Designing a minibinder for the outer-membrane lipoprotein carrier protein of Xanthomonadales

Target sequence: MRLSIGSSLVLVLGVLAGSAHAGPARDRLEQFAKGLVTVRATFQQDSLDPKGQLIDSSTGKLALHAPRQFRWEYEAPFSQLIVADGLNVWIYDPDLEQVTVRAQSLEEAQSPLTVLTDLAQLDRDFVVGESNADGVPTLVLKAKAKDPAFKEVQIRFGESSPSEMLMVDLLGTETVWRFDGWERNPKIADAEFAFTPEDGIEIVGEPLRAPSATPLAD

Starting binder: MSRSEYTKERKRKIKRKLSKLAEELVEKVIESDETDPFSEFLEEVLKVVKSPEELYVFKSLWTKLLVKNGYDVFFFPGSNFLKIKRRKR

Co-folded model of the target and the binder:
């Protein structure tokens, strides 16, 4: 029942084992991301505390522009707009009449959804696993960073697009997004991925400025 | 009162309710000088924050206070925990 020591030829073959095989979930991501410049979807979101109790439920829209821009628009029950323009992340709370801004960072503030439009990020920034629970191809992402912003993200794939994303944050809170209505490469105005605060609104934080992007009232 | 004005007034009331808690927790973050202080306070937050609307207002308010007090706040939309780090220059 034991393998013989005559496996010395296997050691030579080990030099030839440089091939990596993509799993089913990685294949789905690669198919989805191929040729993708922009994408839109709607979502329904639930958050559960560590005891599994529902603490939040909301709906909204998302848009992505490769490689690093996104618009995340919460519509119900409450309005909030989050725009990453490639330089800053803007958080607009219209009902609170306030804006929070910070520099966009590839190390800690990258949305896991940016792997959908920037595949190089996947292996650069994450330890990538796969799961196939219930026959649904699933990517399992853990950040390589020493001080990560979340414990784990899972992306479940339907036949042609992501169906769900789950994030386990550092508190053990779970958030699930259920996506619908994916549109690949729709025409989206560049202004959708920018944010200009209204005059007189409170802005918290210091935005970075592009060299030639000083805004003027037009 | 329009629907928009009613919503803004409701959110202002919630902000007033939650301001003391948010300020107290930011003071604790400053005193601890740790990167993951919110985990220690989740139970305290959930004793006061009783609805999803209140949770959104609290997260927005707490984020603002942290940024004002020299912290970078890293987030993913919908996350209930926001990674915080003292800002370096």
């Amino acid at each position: 029942m034991r393998l013989s020591i005559g496996s010395s030829l296997v050691l030579v073959l080990g030099v030839l084992a440089g091939s990596a095989h993509a799993g089913p979930a990685r294949d789905r991501l690669e198919q989805f991301a191929k040729g993708l410049v922009t994408v839109r979807a709607t979502f329904q979101q639930d958050s559960l505390d560590p005891k599994g109790q529902l603490i939040d439920s909301s709906t909204g829209k998302l848009a992505l522009h490769a490689p690093r821009q996104f618009r995340w628009e919460y519509e119900a029950p409450f309005s909030q707009l989050i725009v990453a323009d490639g330089l800053n992340v803007w958080i607009y709370d219209p009902d609170l009449e306030q804006v929070t801004v910070r520099a966009q960072s590839l190390e800690e503030a990258q949305s896991p959804l940016t792997v959908l439009t920037d595949l190089a990020q996947l292996d650069r920034d994450f330890v990538v696993g796969e799961s196939n629970a219930d026959g649904v191809p699933t990517l399992v992402l853990k950040a390589k960073a020493k001080d990560p912003a979340f414990k784990e993200v899972q992306i479940r794939f339907g036949e042609s697009s992501p169906s769900e994303m789950l994030m386990v944050d550092l508190l053990g809170t779970e958030t699930v997004w259920r996506f619908d209505g994916w549109e690949r490469n729709p025409k989206i105005a560049d202004a959708e991925f920018a944010f200009t605060p209204e005059d007189g609104i409170e802005i918290v934080g210091e935005p970075l400025r592009a060299p030639s992007a000083t805004p003027l009232a037009d | 009162m329009s629907r928009s004005e009613y919503t803004k007034e409701r959110k202002r009331k919630i902000k007033r309710k939650l301001s003391k808690l948010a300020e107290e927790l930011v003071e604790k973050v400053i005193e601890s000088d740790e990167t993951d202080p919110f985990s220690e306070f989740l139970e305290e937050v959930l004793k006061v924050v009783k609805s999803p609307e209140e949770l959104y207002v609290f997260k927005s308010l707490w984020t603002k206070l942290l940024v004002k007090n020299g912290y970078d706040v890293f987030f993913f939309p919908g996350s209930n925990f926001l990674k915080i780090k003292r800002r370096k220059r």

All structures here are computer predictions, and every effect on binding is estimated from their modelled interfaces rather than measured.

Round 1. What does K83R do in the binder's second strand? Prediction: the complex is about as stable as with the starting design, which remains the current lead. The lysine forms a salt bridge with target D147 and lies against A149. Arginine still touches D147, but gives up the bridge and the A149 contact while hydrogen bonding to the backbone of target P148. One polar interaction seems to make up for another.

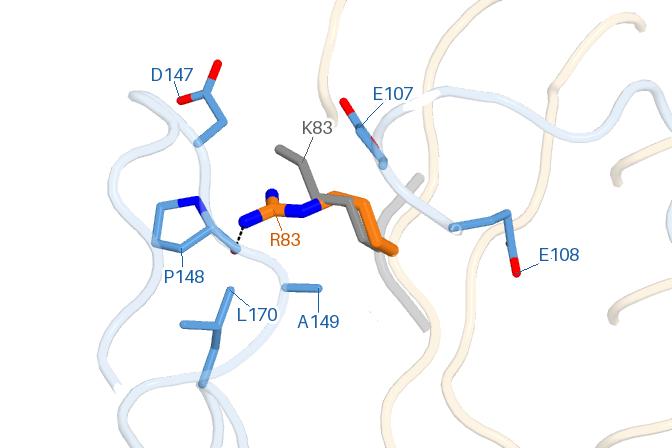
K83R is shown near target D147, P148 and A149, with the old side chain in gray, the new one in orange and target residues in blue. The close-ups each come from a single predicted structure, whose polar contacts are dashed; some don't hold up in repeat predictions, and the text doesn't count them.

Round 2. How does F74D, in the binder's first strand, affect the complex? Prediction: stability hardly changes, and the swap is not kept. The phenylalanine rests against target R102, whereas the aspartate loses that contact and sits near the like-charged target E108. Both changes look unfavorable, so the contacts do not explain the tie, though it hints that the ring contributes little.

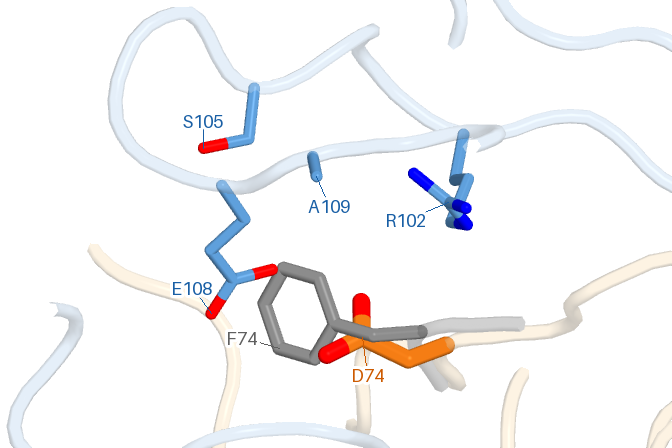
F74D is shown with target R102, S105, E108 and A109.

Round 3. What follows from T35H, in the loop before the binder's second helix? Prediction: the effect is neutral, and T35 stays. Threonine only grazes target D147, and histidine makes no lasting contact with the target. The position probably lies too far toward the rim for this swap to matter.

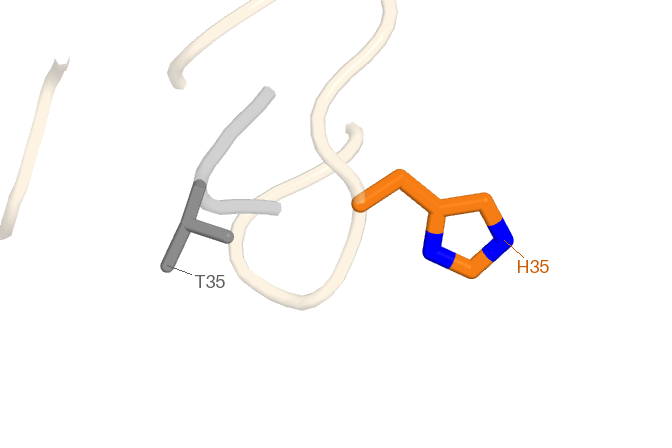
T35H is shown with the old binder laid onto the new pose, and no target residue is close enough to be drawn.

Round 4. What happens with F74M in the binder's first strand? Prediction: the complex is neither stabilized nor destabilized, so the current lead stands. Methionine leaves target R102 and merely brushes target E107. It is hydrophobic and flexible, but finds no snug place here. Like aspartate, it suggests that the ring's contact with R102 can be given up at little cost.

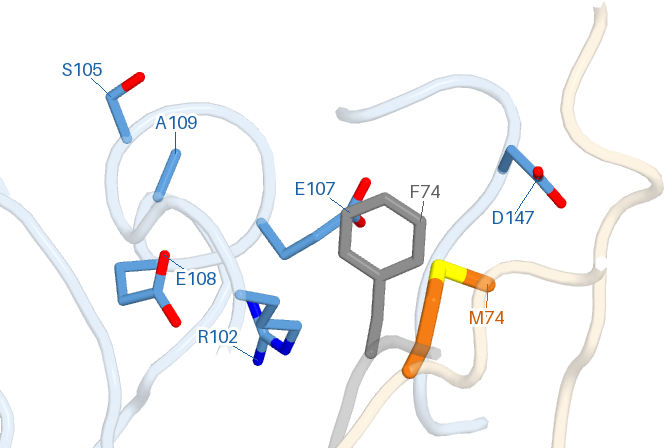
F74M is shown with nearby target residues, including R102, E107 and E108.

Round 5. How does K68R fare in the binder's third helix? Prediction: stability is essentially unchanged, and the lysine is retained. Both side chains form a salt bridge with target E202. Either long, positively charged residue appears able to serve this acidic partner.

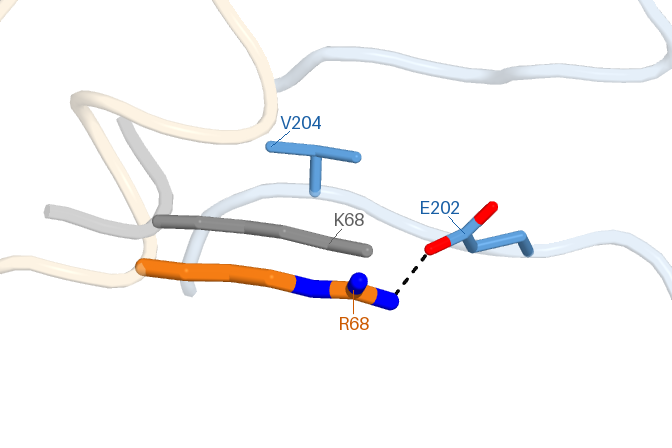
K68R is shown with target E202 and V204.

Round 6. What comes of pairing S39N, in the binder's second helix, with K83E, in its second strand? Prediction: together they destabilize the complex, and both are dropped. Asparagine touches target L171 just as serine does. Glutamate loses the lysine's salt bridge with target D147 and its contact with A149, keeping only a faint touch on target Q110. Binder G78 and N80 also lose hydrogen bonds to target Y74 and S47. Reversing the charge beside an aspartate is the likelier cause, but neither swap is tested alone.

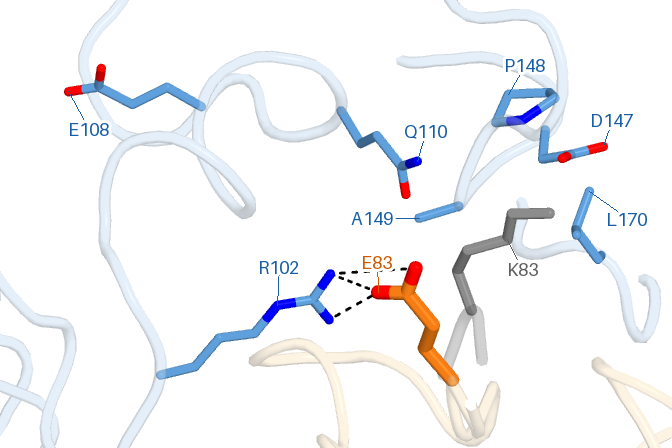
K83E is shown among target residues including Q110, D147, P148 and A149.

Round 7. What does P77N do in the loop between the binder's strands? Prediction: it destabilizes the complex, so the proline stays. Proline nestles against target W72, Y74 and I82. Asparagine keeps W72, reaches target L113 and makes a backbone hydrogen bond to Y74, but loses I82. Next door, binder G78 trades its backbone bonds to target Y74 and T175 for one to Q45. This hydrophobic patch probably suits a nonpolar ring better than an amide, and proline may also hold the loop in shape.

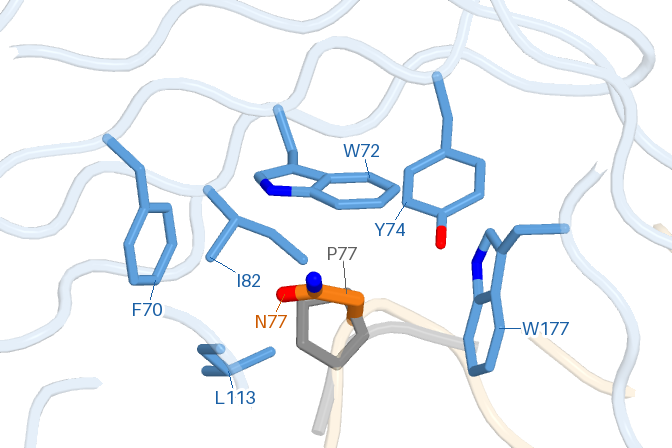
P77N is shown among target residues including W72, Y74, I82 and L113.

Round 8. How does the complex respond to F76M in the same binder loop? Prediction: there is no appreciable change, and the swap is set aside. Phenylalanine contacts target S111, P112 and M167. Methionine holds on to P112 and M167 and meets target F150 in place of S111, while binder D72 gains a salt bridge with target R102. The site seems to accept a large hydrophobic side chain whether or not it is aromatic.

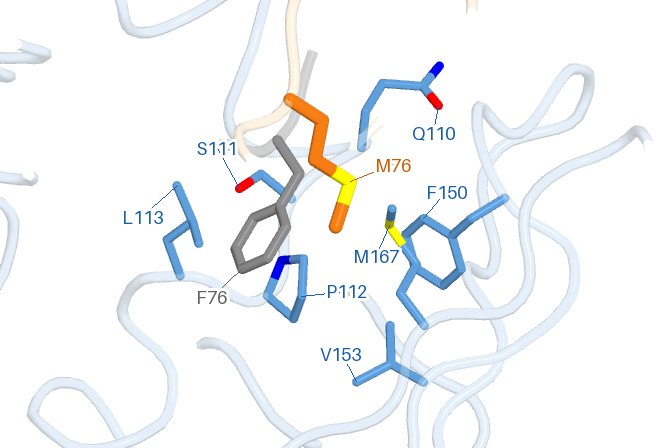
F76M is shown among target residues including S111, P112, F150 and M167.

Round 9. What is the effect of G78Y, also in this loop? Prediction: the complex is destabilized, and the current lead keeps its glycine. The glycine backbone hydrogen bonds to target Y74 and T175. Tyrosine loses these bonds, instead bonding to target S111 and pressing against P112, L113, M167 and W177. Binder F76 loses its own contact with P112. The new ring may be competing with F76 for space, so a well-surrounded side chain can still cost more than it brings.

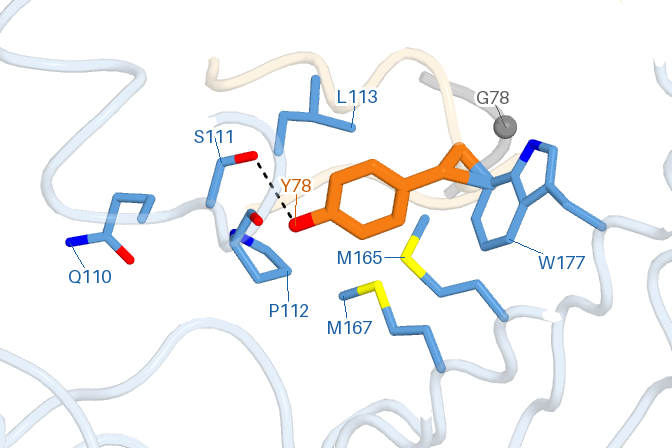
G78Y is shown among target residues including S111, P112, L113, M167 and W177.

Round 10. What happens when E53A, in the binder's third helix, accompanies P77E in the loop? Prediction: the pair destabilizes the complex and is not carried forward. Alanine keeps the contact with target F78 and adds target P77. The glutamate at binder position 77 loses the proline's close fit, only skimming target I82, V89 and W177. The binder shifts, and its G78 loses both backbone bonds to the target. A charge in this nonpolar patch is a plausible cause, in line with round 7, though the two effects cannot be separated.

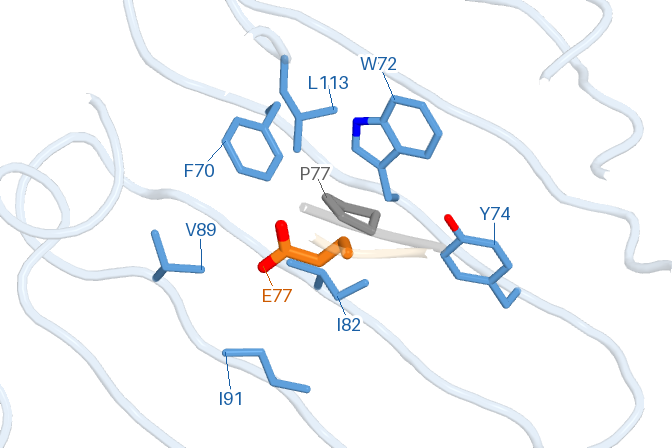
P77E is shown among target residues including W72, Y74, I82 and V89.

Round 11. How do P52L and K64L, both in the binder's third helix, fare together? Prediction: a less stable complex results, and neither is kept. L52 retains the proline's contact with target D56 and adds target I55. L64 still lies against target Q98 and V204, as the lysine does, but cannot form its salt bridge with E202. The missing charge may explain the result, although removing the proline could also contribute.

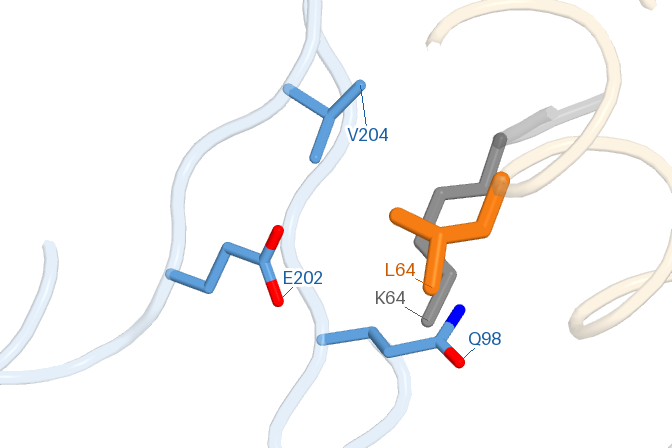
K64L is shown with target Q98, E202 and V204.

Round 12. What does F74I do in the binder's first strand? Prediction: it stabilizes the complex, and this design becomes the current lead. Isoleucine leaves target R102 and settles against target L106 and E107, and binder D72 now reaches L106 too. Neither aspartate nor methionine makes this leucine contact. Fit therefore seems to count for more than hydrophobicity alone, and a side chain that branches close to the backbone is also well suited to a strand.

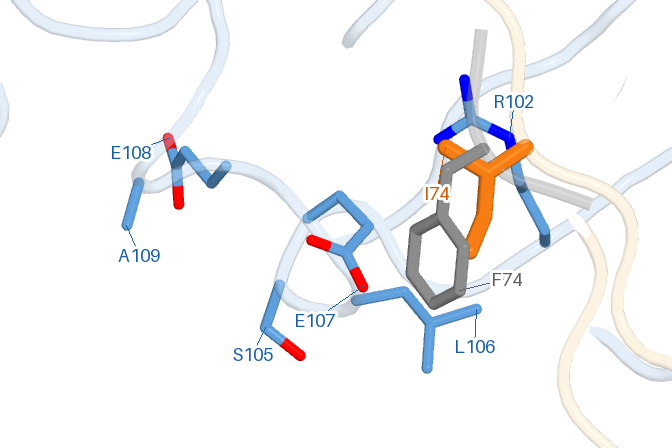
F74I is shown among target residues including R102, L106 and E107.

Round 13. What follows from N80I in the loop between the binder's strands? Prediction: the complex is destabilized relative to the current lead, which keeps N80. Asparagine touches target T173 and hydrogen bonds to target S47. Isoleucine preserves the T173 contact, but its side chain cannot hydrogen bond, which probably accounts for part of the loss. Farther away, the salt bridge from binder R12 to target E97 also disappears.

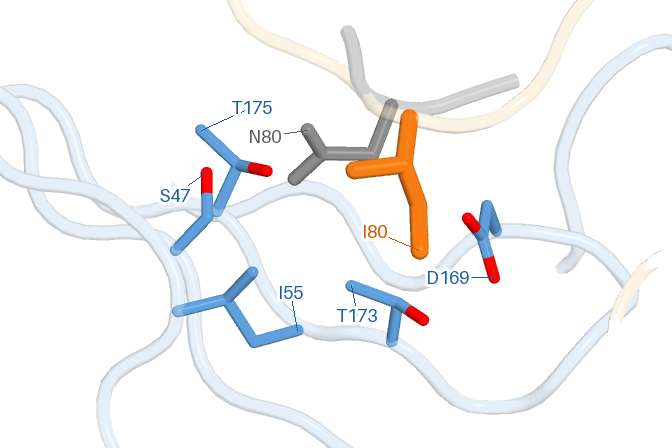
N80I is shown among target residues including S47, T173 and T175.

Round 14. What comes of S39K, in the binder's second helix, together with P77D in the loop? Prediction: the complex is strongly destabilized, and both swaps are discarded. Lysine maintains the serine's contact with target L171. In the current lead, the proline sits against target W72, I82 and L113. Aspartate keeps only I82 of these, while touching target Y74 and bonding to it through the backbone. Binder G78 and N80 lose hydrogen bonds to target Y74 and S47. Burying a short acid is likely to be costly, and every polar replacement tried at 77 accompanies a predicted loss, but S39K may share the blame.

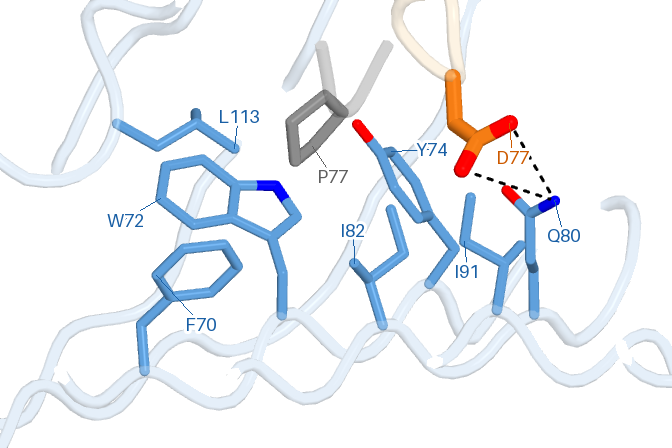
P77D is shown among target residues including W72, Y74, I82 and L113.

Round 15. How does K85E, in the binder's second strand, affect the complex? Prediction: the swap destabilizes it, so K85 remains. In the current lead, this lysine forms a salt bridge with target E107. Glutamate has no sustained contact with the target, as might be expected when an attraction becomes a repulsion. Links from binder R12 to target E97 and from binder S60 to target D93 are lost as well.

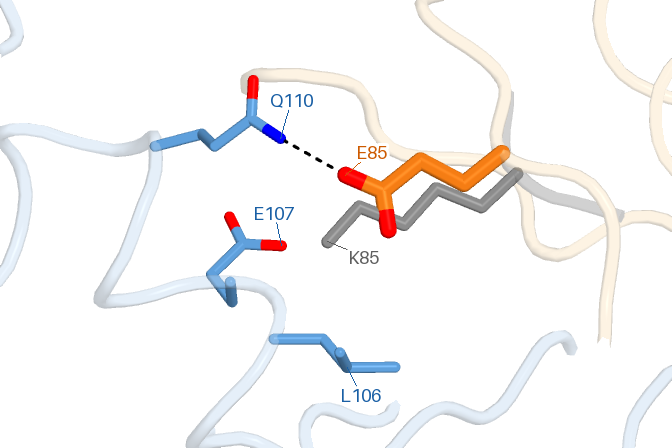
K85E is shown with target L106, E107 and Q110.

Round 16. What is the effect of F76G in the loop between the binder's strands? Prediction: stability falls, and the current lead is unchanged. Here the phenylalanine is surrounded by target Q110, S111, P112, A149, F150 and M167, and glycine keeps a lasting hold on none of them. Nearby, binder F75 loses its backbone bond to target R102, and binder P77 loses target I82. Since methionine is tolerated, the likely problem is the loss of hydrophobic bulk, perhaps compounded by a floppier loop.

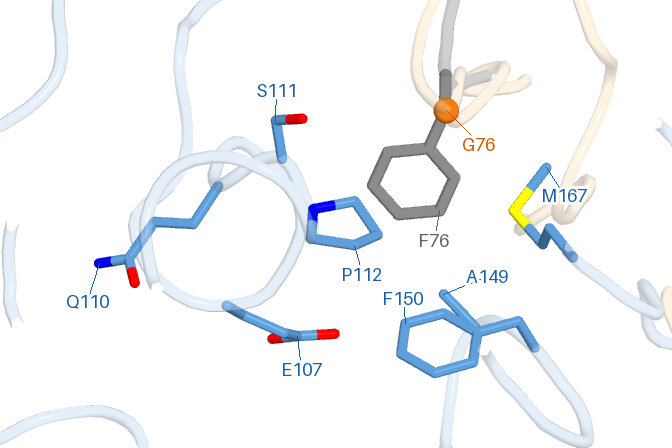
F76G is shown among target residues including S111, P112, F150 and M167.

Round 17. What happens with K11Y, in the binder's first helix, and F75D, in the loop after its first strand? Prediction: the combination stabilizes the complex and becomes the current lead. Tyrosine lies against target D95 and L96, as the lysine does. Aspartate gives up the phenylalanine's contact with target I91 and its backbone bond to R102, coming only lightly against R102 and E107. The binder shifts: its I74 trades target E107 for Q110, its F76 reaches target T175, and its P77 loses target W72 but gains a backbone bond to Q45. The benefit may come from this reseating. The local contacts do not explain it, and neither swap can be credited alone.

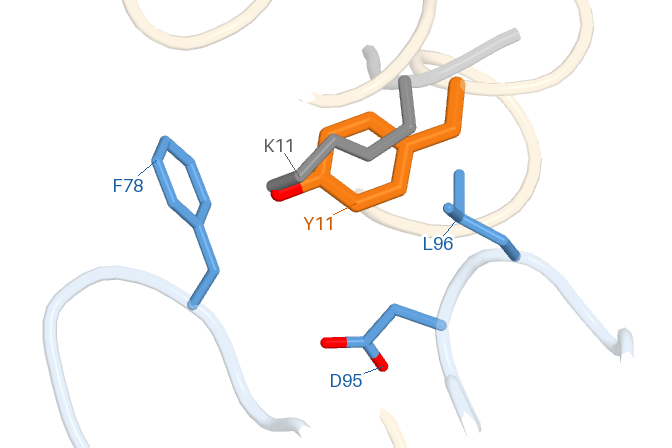
K11Y is shown with target F78, D95 and L96.

The best design overall carries K11Y, F74I and F75D. It is predicted to form a far more stable complex than the starting binder, and its interface is modelled with confidence.

Final binder: MSRSEYTKERYRKIKRKLSKLAEELVEKVIESDETDPFSEFLEEVLKVVKSPEELYVFKSLWTKLLVKNGYDVIDFPGSNFLKIKRRKR

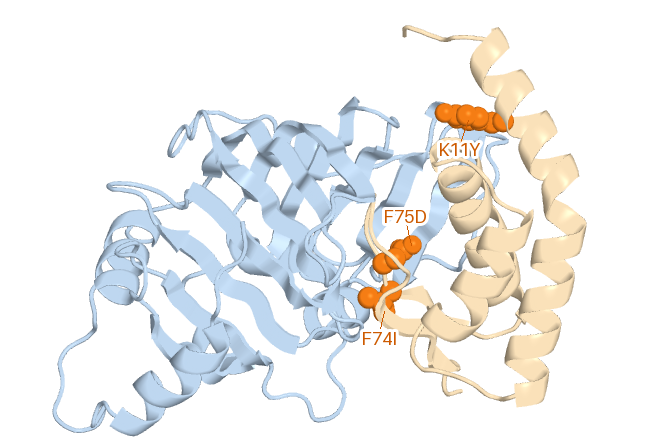
The whole final complex is shown with the target in pale blue, the binder in pale orange and the side chains that differ from the start as orange spheres.

What does this target want from a binder? The predictions favor a loop that fits its hydrophobic surface. Binder position 76 needs a large nonpolar side chain, with phenylalanine finally resting against target P112, L113, M167, T175 and W177. Position 77 favors proline, against target Y74, Q80 and I82. Glycine is preferred to tyrosine at 78, and asparagine to isoleucine at 80. In the preceding strand, isoleucine at 74 reaches target L106, while the backbone of binder V73 bonds to target R102.

Around this core, the predictions favor positive charges facing the target's acids: binder K64 and K68 at E202, K83 at D147 and, in the round 12 design, K85 at E107. Arginine serves about equally well at 68 and 83. The final model also places binder R12 against target E97, binder Y11 against target D95 and L96, and binder Y56 against target F78, Q80, D93 and L96. Y11 and D75 are supported only as a pair.

The predictions argue against emptying position 76, putting a polar or acidic residue at 77, crowding the loop with a large ring at 78, or making 85 acidic. Removing the positive charge at 64 or reversing it at 83 also looks unfavorable, though each is seen only alongside another swap.